Interviewer: What is the target, and where does the antibody sit?

Designer: It is a LexA repressor DNA-binding domain-containing protein from a Planctomycetota bacterium. The site is mostly helical, with adjoining loops. All structures and outcomes here come from computation, not experiment.

Interviewer: The target sequence is: MARPLKDNQMHTLRFIYDYIKSNDCAPKRKEIAKVFGISLVAVHYRIHYLFDHGYLRESEASQWGRTISLTEKGILACEGDE

The starting antibody Fv is: VH: EVQLQQSGAEVVRSGASVKLSCTASGFTLTDYLIHWVKQRPEKGLEWIGWIDEDGDTKYVPKFQGKATMTADTSSNTAYLQLSSLTSEDTAVYYCNAIGIYFDPAQNYWGQGTLVTVSA VL: DIVMTQSQKFMSTSVGDRVSITCKASQNVDDALAWYQQKPGQSPKLMIYSASNRYTGVPDRFTGSGSGTDFTLTISNMQSEDLADYFCQQNDVDPLTFGAGTKLELK

The predicted pose of the binder on its target:
């Protein structure tokens, strides 16, 4: 089992996961900031931690340009806790 | 190599305006959220606001009307204009770039620009 | 605006000591707290983000802890190059706000 994320990290990862499933694109940073009621800097550091620890990666989607996706580790963290 | 290079020290008269620059090298300015920070020895660090990759801005209320942040993507340069200068505006001004993408080296500071307001 | 209070303006220390610098927020900022180091004539350098995460290249003798309103930066085995001003910054909500700083001095 991966080391558990802090609540705000897990909530951010799960929001991104759910958003992609519903919209076929990643949320923008400003959308994340609005949903959680936080600064863009707070969003940056949550996302930085998730990338640095292997939950997120940059990916290319031909329709959307550069985008965010979950790694296998990220997907398991969201789905493994059902 | 990554740098934020700020413009040189300014001595300006009270009531005038000054425009400070912050030029990125080694990275693209629009990949970063650009903050401006004022530092006076007795008052510490004060956040002025940010300008984002789309040119949208947010200011602390006390700097509304005092400060104007802009960016020129063609020159990879962010600007801070200070208007109606008073002695309270004498300070070192920093630009600070915080990444909006996946670069692990994501918190860059310029070297600071001293603005001195004379009578 | 969220006021960030560093109650100690100066702290006397010696090489090899364990030093703890505190920071208190006027309201809950979750873990959205950064610690910056600044030496004379230099720009601030990020040391800790999200209360407890060391930024790239920061020695592991620097440890951040706390959440909510009470935060601590601890330097174990203090070195002479660690003598500097240390500022906390909340970045939970705009406007971003800084503590007034704590200056480490030699005894």
């Amino acid at each position: 089992m991966a080391r558990p994320l802090k609540d705000n990290q897990m909530h951010t990862l799960r929001f991104i996961y759910d958003y992609i499933k519903s919209n076929d694109c990643a949320p923008k940073r400003k959308e994340i900031a609005k949903v959680f009621g936080i600064s863009l800097v707070a969003v940056h550091y949550r996302i930085h931690y998730l990338f640095d620890h292997g939950y997120l990666r940059e990916s290319e989607a031909s329709q959307w340009g550069r985008t965010i996706s979950l790694t296998e580790k990220g997907i398991l963290a969201c789905e493994g806790d059902e | 190599e990554v740098q934020l290079q700020q413009s040189g020290a300014e001595v300006v008269r009270s009531g005038a305006s000054v425009k400070l620059s912050c030029t990125a090298s080694g990275f693209t300015l629009t990949d970063y959220l650009i903050h401006w920070v004022k530092q006076r020895p007795e008052k510490g660090l004060e956040w002025i606001g940010w300008i984002d990759e789309d040119g949208d801005t947010k200011y602390v209320p006390k700097f509304q009307g005092k400060a104007t942040m802009t960016a020129d993507t063609s020159s990879n340069t962010a600007y801070l204009q200070l208007s109606s200068l008073t002695s309270e505006d004498t300070a070192v001004y920093y630009c600070n770039a915080i990444g909006i993408y996946f670069d692990p080296a994501q918190n860059y500071w310029g070297q600071g620009t001293l603005v001195t307001v004379s009578a | 605006d969220i006021v960030m209070t560093q109650s100690q303006k100066f702290m006397s220390t010696s090489v090899g000591d364990r030093v703890s610098i505190t920071c208190k927020a006027s309201q809950n900022v979750d873990d959205a707290l950064a610690w910056y180091q600044q030496k004379p004539g230099q720009s601030p350098k990020l040391m800790i983000y999200s209360a407890s995460n060391r930024y790239t290249g920061v020695p592991d003798r620097f440890t951040g802890s706390g959440s909510g309103t009470d935060f601590t930066l601890t330097i174990s085995n203090m070195q002479s190059e660690d003598l500097a001003d240390y500022f906390c910054q909340q970045n939970d909500v705009d406007p971003l706000t800084f503590g007034a700083g704590t200056k480490l001095e030699l005894k």

How do we name residues?

Designer: HC and LC mark the antibody's heavy and light chains, each numbered sequentially. Residues without a chain label are the target's. Each step edits the working design, the best so far.

Interviewer: Tell me if HC Gln106Ser, LC Asp30Asn and LC Leu96Trp compromise binding.

Designer: Yes, predicted binding is badly compromised. In CDR-L1, LC Asp30 gives up a salt bridge to Arg46 and a hydrogen bond to Asn8. The tryptophan packs against Val41, while HC 106 loses a marginal contact. The lost charge is a plausible cause.

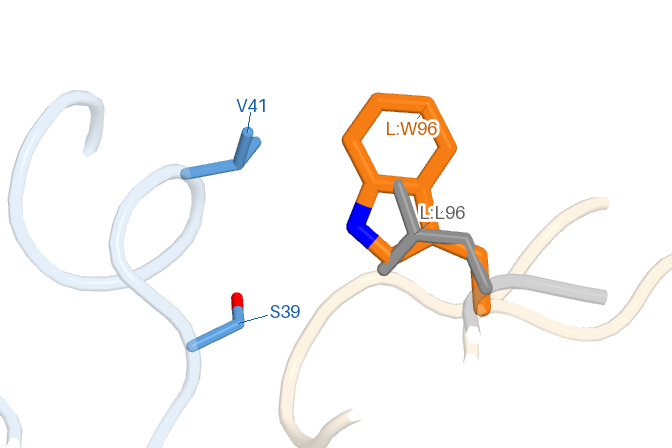
LC Leu96Trp beside Ser39 and Val41, with the old side chain gray, the new one orange and target residues blue. Dashes in these pictures mark polar contacts in a single prediction; the discussion ignores those that don't recur across predictions.

Interviewer: Report the expected outcome of HC Leu33Trp, HC Ile100Leu and LC Asp31Phe.

Designer: Likely impaired. The tryptophan reaches beyond Leu40 to Arg29 and His44, and the leucine stays against Arg29. Phenylalanine only rests on Lys6, where LC Asp31 made a salt bridge and also hydrogen-bonded to Asn8. Extra packing apparently fails to compensate.

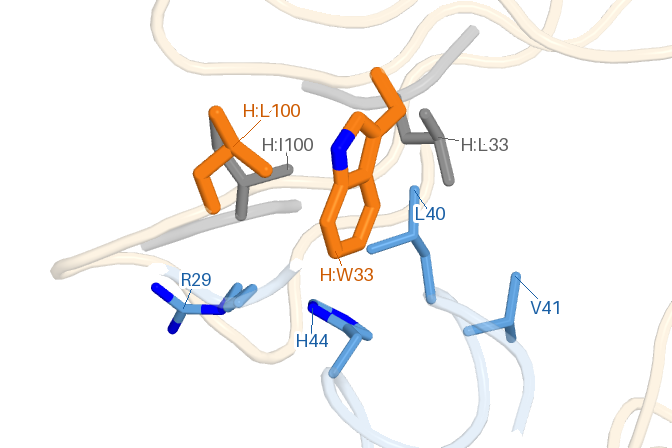
HC Leu33Trp and HC Ile100Leu near Arg29, Leu40, Val41 and His44.

Interviewer: HC Leu33Met, HC Asp56Ser and HC Phe102Tyr: keep or toss?

Designer: Keep; predicted binding improves, so this becomes the working design. Methionine still covers Leu40, and serine replaces a salt bridge to Lys30 with a hydrogen bond. The CDR-H3 tyrosine retains Phe51, trading Glu58 and Ile68 for Arg29 and Ile47. HC Asp52 also gains a salt bridge to Arg29. No single edit can claim the credit.

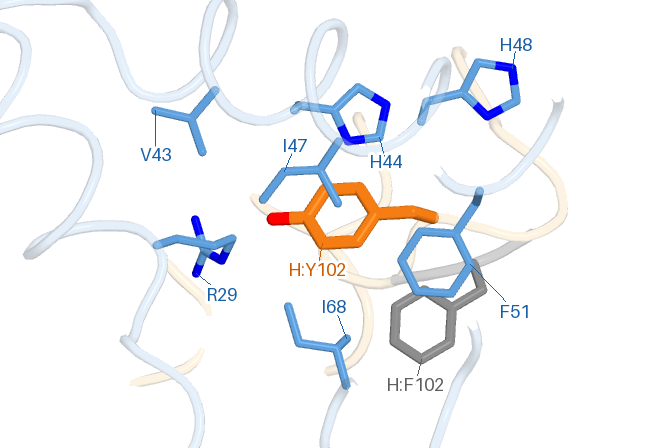
HC Phe102Tyr among Arg29, Ile47, Phe51 and Ile68.

Interviewer: After HC Asp52Glu, HC Tyr102Gly and LC Asn53Lys, does binding go down?

Designer: Yes, sharply in the prediction. Glutamate preserves the bridges to Arg29 and Lys30, and lysine swaps packing on Tyr49 for a bridge to the target's Asp52. Glycine offers only a backbone hydrogen bond to His48, so losing the ring against Phe51 may be the main cost.

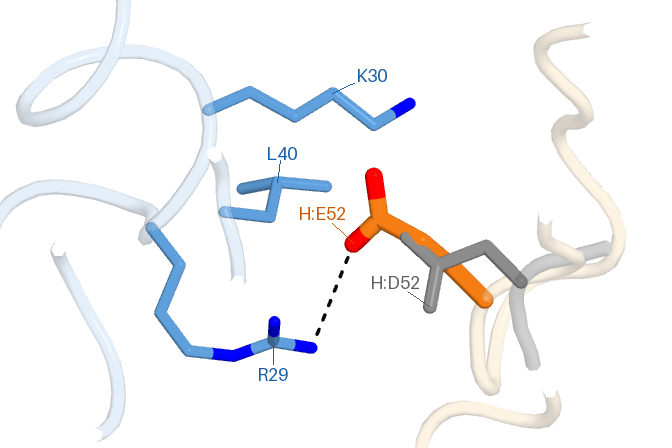
HC Asp52Glu with Arg29, Lys30 and Leu40.

Interviewer: Classify LC Tyr49Trp, LC Ser52Asp and LC Leu96Gln: enhancing, neutral or detrimental?

Designer: Enhancing, as modelled, and all three carry forward. The framework tryptophan loses a hydrogen bond to His48 but spans Tyr45, His48 and Tyr49. In CDR-L2, a serine that grazed Lys6 becomes an aspartate bridging Arg3 and Lys6, and the glutamine settles against Val41. Broader aromatic contact and complementary charge could both contribute.

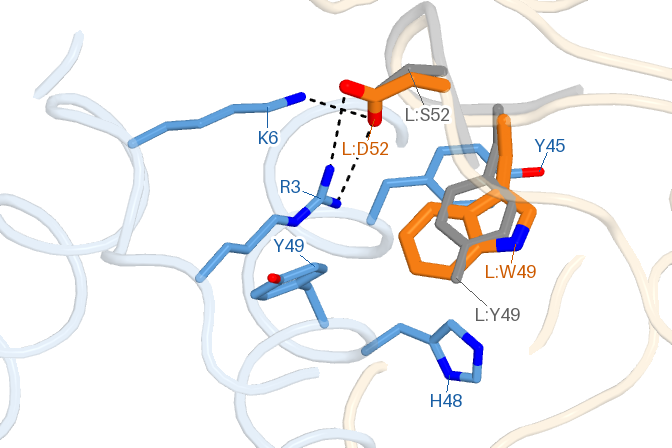
LC Tyr49Trp and LC Ser52Asp facing Arg3, Lys6, Tyr45, His48 and Tyr49.

Interviewer: Are HC Ser56Asn, LC Asp30Tyr and LC Asp92Gly harmful or helpful?

Designer: Harmful, by prediction. HC 56 loses its hydrogen bond to Lys30, and LC 30 its bonds to Asn8 and Arg46. Glycine keeps the backbone pairing with Ser39, so the lost side-chain bonds are likelier causes.

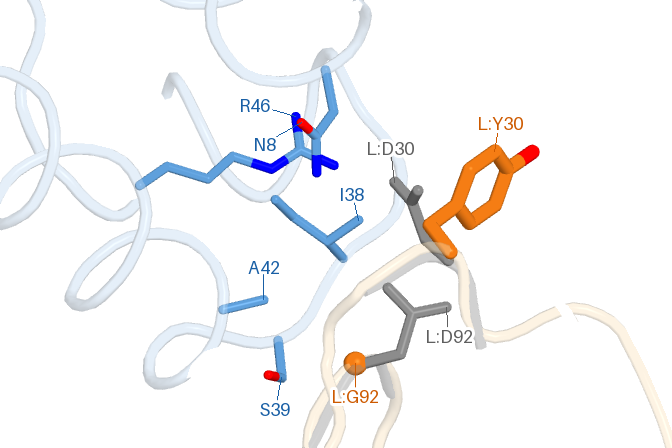
LC Asp92Gly and LC Asp30Tyr near Asn8, Ser39 and Arg46.

Interviewer: Tell me if HC Tyr102Gln, LC Asp30Thr and LC Trp49Ile compromise binding.

Designer: Yes, they are expected to. Glutamine leaves Phe51 and Ile68, where the tyrosine sits in the working design. Threonine drops the Arg46 bridge, and isoleucine no longer reaches Tyr49. Any of these losses could matter.

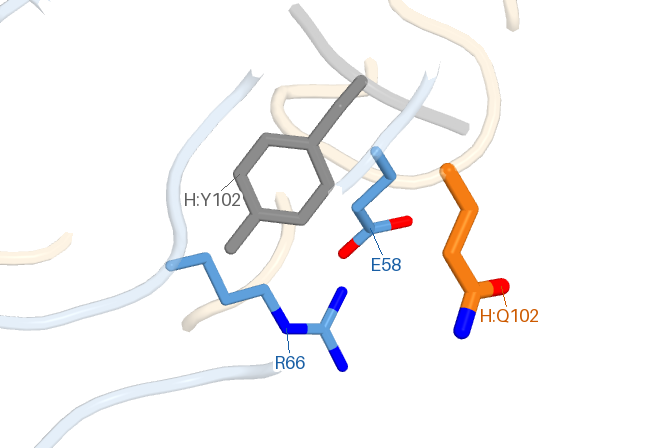
HC Tyr102Gln near Glu58 and Arg66, with the old binder laid onto the new pose.

Interviewer: What is the expected outcome of HC His35Met, LC Asp31Gln and LC Asp92Tyr?

Designer: Likely impaired. Methionine adds packing on Val41 and tyrosine on Ile38. Glutamine, however, reduces the Lys6 salt bridge to a hydrogen bond and misses Asn8, and LC Ser50 loses its backbone bond to Lys6. The polar losses may outweigh the packing.

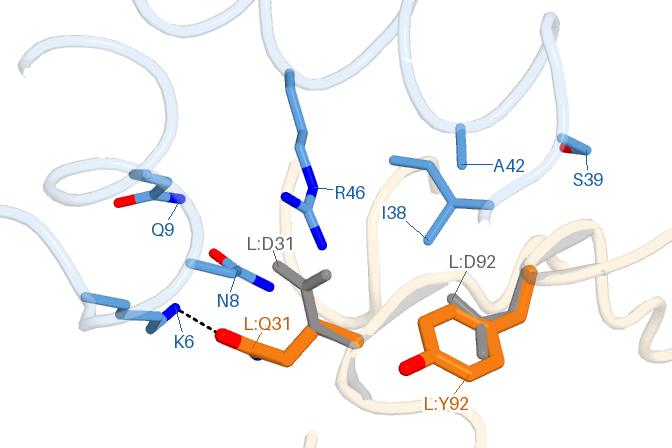
LC Asp92Tyr and LC Asp31Gln near Lys6, Asn8, Ile38 and Ser39.

Interviewer: HC Asp103Pro, LC Asp31Lys and LC Asn53Trp: keep or toss?

Designer: Toss; predicted binding worsens greatly. Proline gains Phe51, but tryptophan leaves Arg3 and Tyr49 for the target's Asp52 and His53. LC 31 loses Lys6 and Asn8, and LC Asp52 loses both salt bridges. This basic patch probably repels the new lysine.

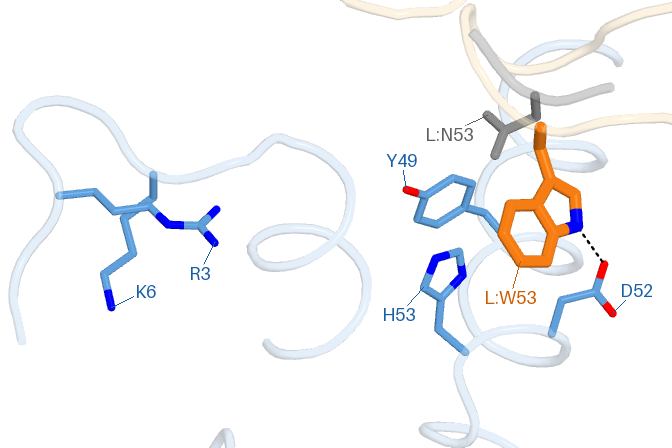
LC Asn53Trp with the target's Arg3, Tyr49, Asp52 and His53.

Interviewer: Does binding drop after LC Asp31Asn, LC Ala32Tyr and LC Asn91Leu?

Designer: Yes, the computed drop is large. LC 31 loses all steady contact, though leucine keeps Ser39 and Val41. Tyrosine packs on Ala42, Tyr45 and Arg46, which alanine never engaged; its bulk may push the neighbouring residue off Lys6 and Asn8.

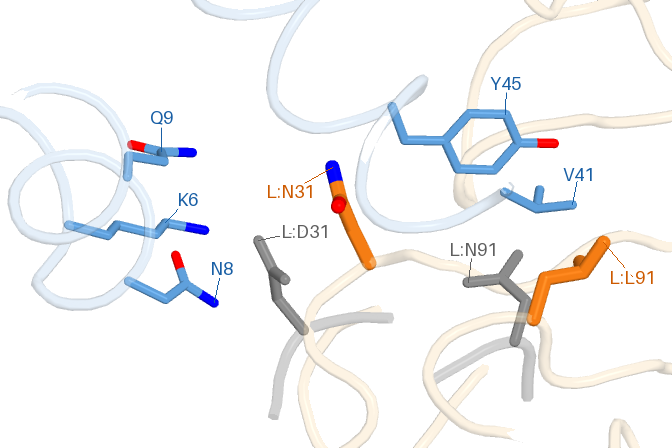
LC Asn91Leu and LC Asp31Asn near Lys6, Asn8, Val41 and Tyr45.

Interviewer: How would you classify HC Tyr102Lys, LC Asp31Asn and LC Asn91Leu?

Designer: Detrimental, in the model. Lysine abandons Phe51 and Ile68. Asparagine holds Asn8 but not Lys6, while leucine adds Ala42 and Tyr45. The fall is smaller than in the previous step, which fits LC Ala32Tyr being costly without proving it.

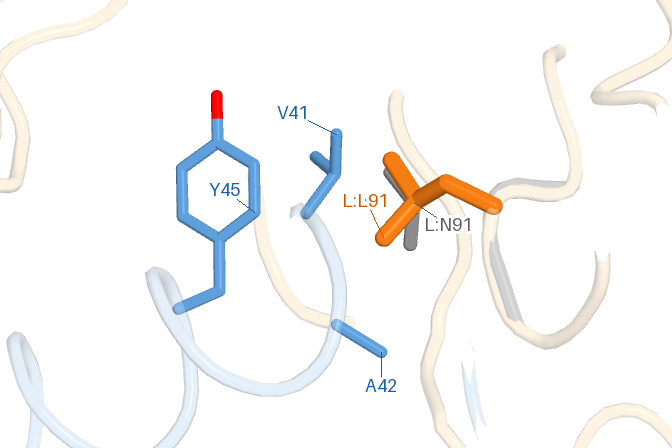
LC Asn91Leu against Val41, Ala42 and Tyr45.

Interviewer: Do HC Met33Gln, HC Tyr102Ser and LC Trp49Tyr harm or help?

Designer: They are predicted to harm. The restored LC tyrosine touches the same three rings and hydrogen-bonds to His48. Glutamine only brushes Leu40, and serine hardly reaches Phe51, suggesting that the heavy chain's lost hydrophobic packing is responsible.

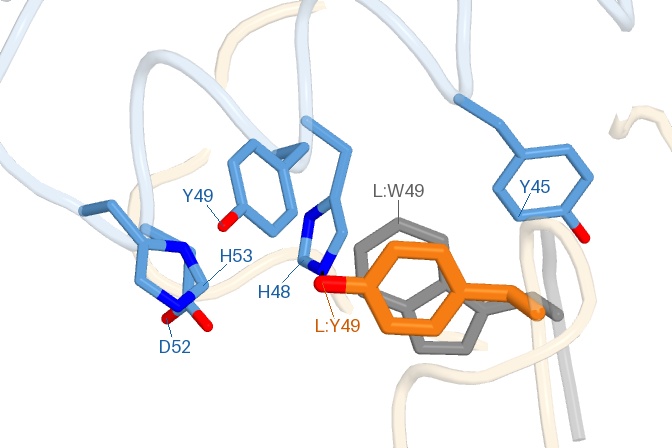
LC Trp49Tyr beside the target's Tyr45, His48 and Tyr49.

Interviewer: Tell me if HC Asp103Gly, LC Asp31Glu and LC Asp52Asn compromise binding.

Designer: Yes, modelled binding suffers. Glycine gains a backbone bond to His48, but LC 52 loses Arg3 and Lys6. Glutamate keeps Asn8 yet misses Lys6 despite its charge, so geometry seems to matter too.

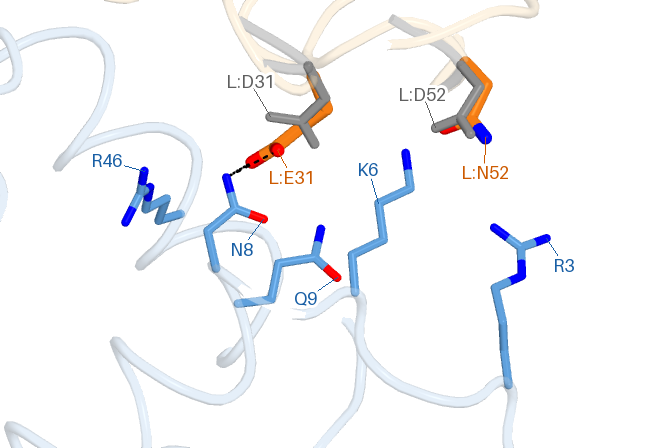
LC Asp31Glu and LC Asp52Asn near Arg3, Lys6 and Asn8.

Interviewer: Report the expected outcome of HC Asp52Ile, HC Gly99Leu and LC Asp52Tyr.

Designer: Likely much impaired. Leucine preserves the backbone bond to His44, and tyrosine finds Lys6, Gln9 and Tyr49. But the bridges to Arg29 and Lys30 from HC 52 vanish, as do those to Arg3 and Lys6 from LC 52. Weakening both charged patches probably explains the severity.

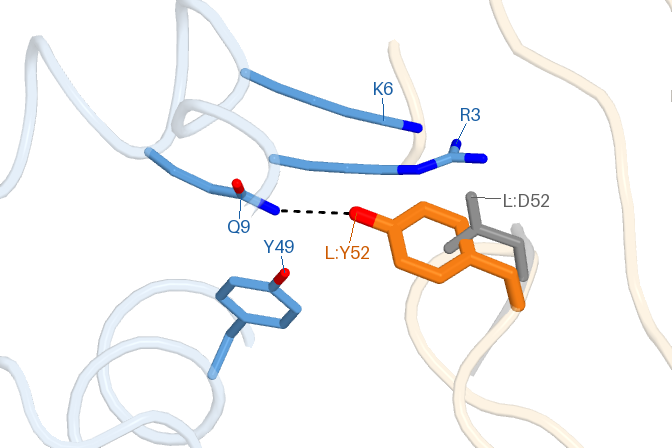
LC Asp52Tyr among the target's Arg3, Lys6, Gln9 and Tyr49.

Interviewer: HC Asp52Arg, HC Tyr101Met and HC Pro104Ile: keep or toss?

Designer: Toss; predicted binding worsens. Isoleucine firms up contact with His48, and HC 101 stays marginal. Arginine forfeits the bridges to Arg29 and Lys30, and its CDR-H2 neighbours lose their bonds there too, consistent with charge repulsion.

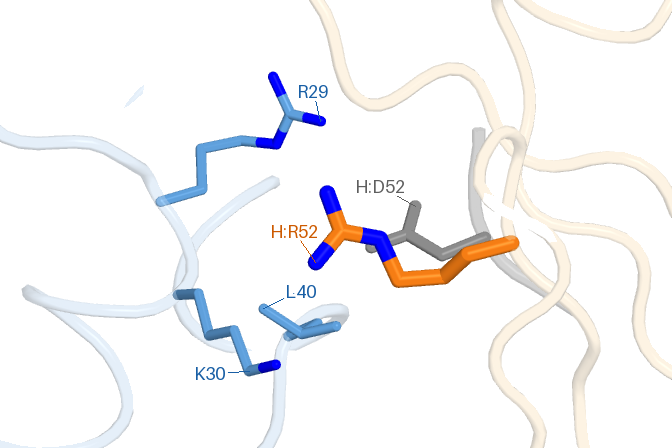
HC Asp52Arg near Arg29, Lys30 and Leu40.

Interviewer: After HC Tyr101Met, HC Asp103Ser and LC Asp31Asn, does binding go down?

Designer: No, it stays about level in the prediction, and the working design stands. Both HC positions remain peripheral. Asparagine loses the salt bridge but still packs on Lys6 and bonds to Asn8, while HC Tyr102 trades Ile68 for His48 and the target's Asp52. The charge at LC 31 therefore seems dispensable in this combination.

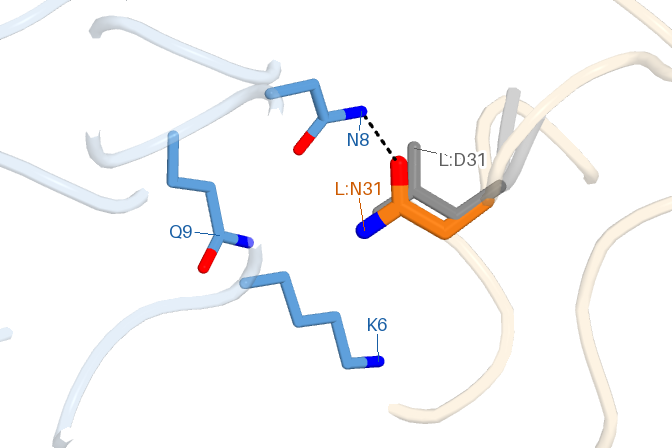
LC Asp31Asn with Lys6, Asn8 and Gln9.

Interviewer: Which design is best overall?

Designer: The one from step five, predicted to bind far better than the start, with a confidently modelled interface. It carries HC Leu33Met, Asp56Ser and Phe102Tyr, plus LC Tyr49Trp, Ser52Asp and Leu96Gln.

Its sequence is: VH: EVQLQQSGAEVVRSGASVKLSCTASGFTLTDYMIHWVKQRPEKGLEWIGWIDEDGSTKYVPKFQGKATMTADTSSNTAYLQLSSLTSEDTAVYYCNAIGIYYDPAQNYWGQGTLVTVSA VL: DIVMTQSQKFMSTSVGDRVSITCKASQNVDDALAWYQQKPGQSPKLMIWSADNRYTGVPDRFTGSGSGTDFTLTISNMQSEDLADYFCQQNDVDPQTFGAGTKLELK

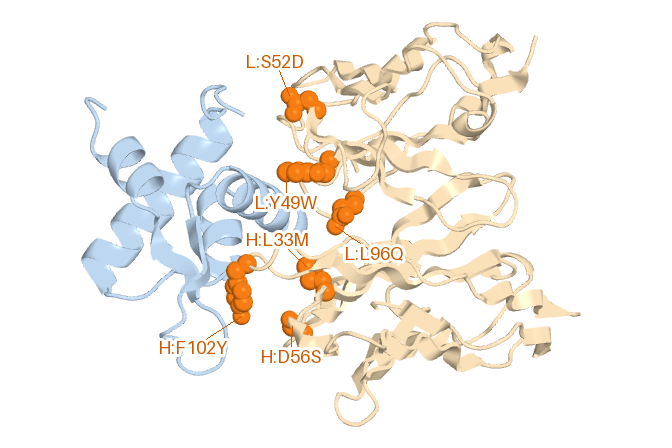
The final complex, with the target pale blue, the binder pale orange and side chains that differ from the start as orange spheres.

Interviewer: What does this target want from a binder?

Designer: The predictions favor acidic residues facing its basic ones: HC 52 to 54 at Arg29 and Lys30, LC Asp52 at Arg3 and Lys6, and LC Asp30 at Arg46. LC 31 suits aspartate, and sometimes tolerates asparagine.

They also favor aromatic rings at HC 102 against Phe51 and at LC 49 against Tyr45, His48 and Tyr49, with a hydrophobic HC 33 on Leu40. Backbone bonds from HC 99 to His44 and from LC 91 and 92 to Ser39 survive substitution.

Avoid positive charges facing the basic patches, removing the ring at HC 102, and trading salt bridges for bulk. Since every step combines edits, these preferences remain inferences.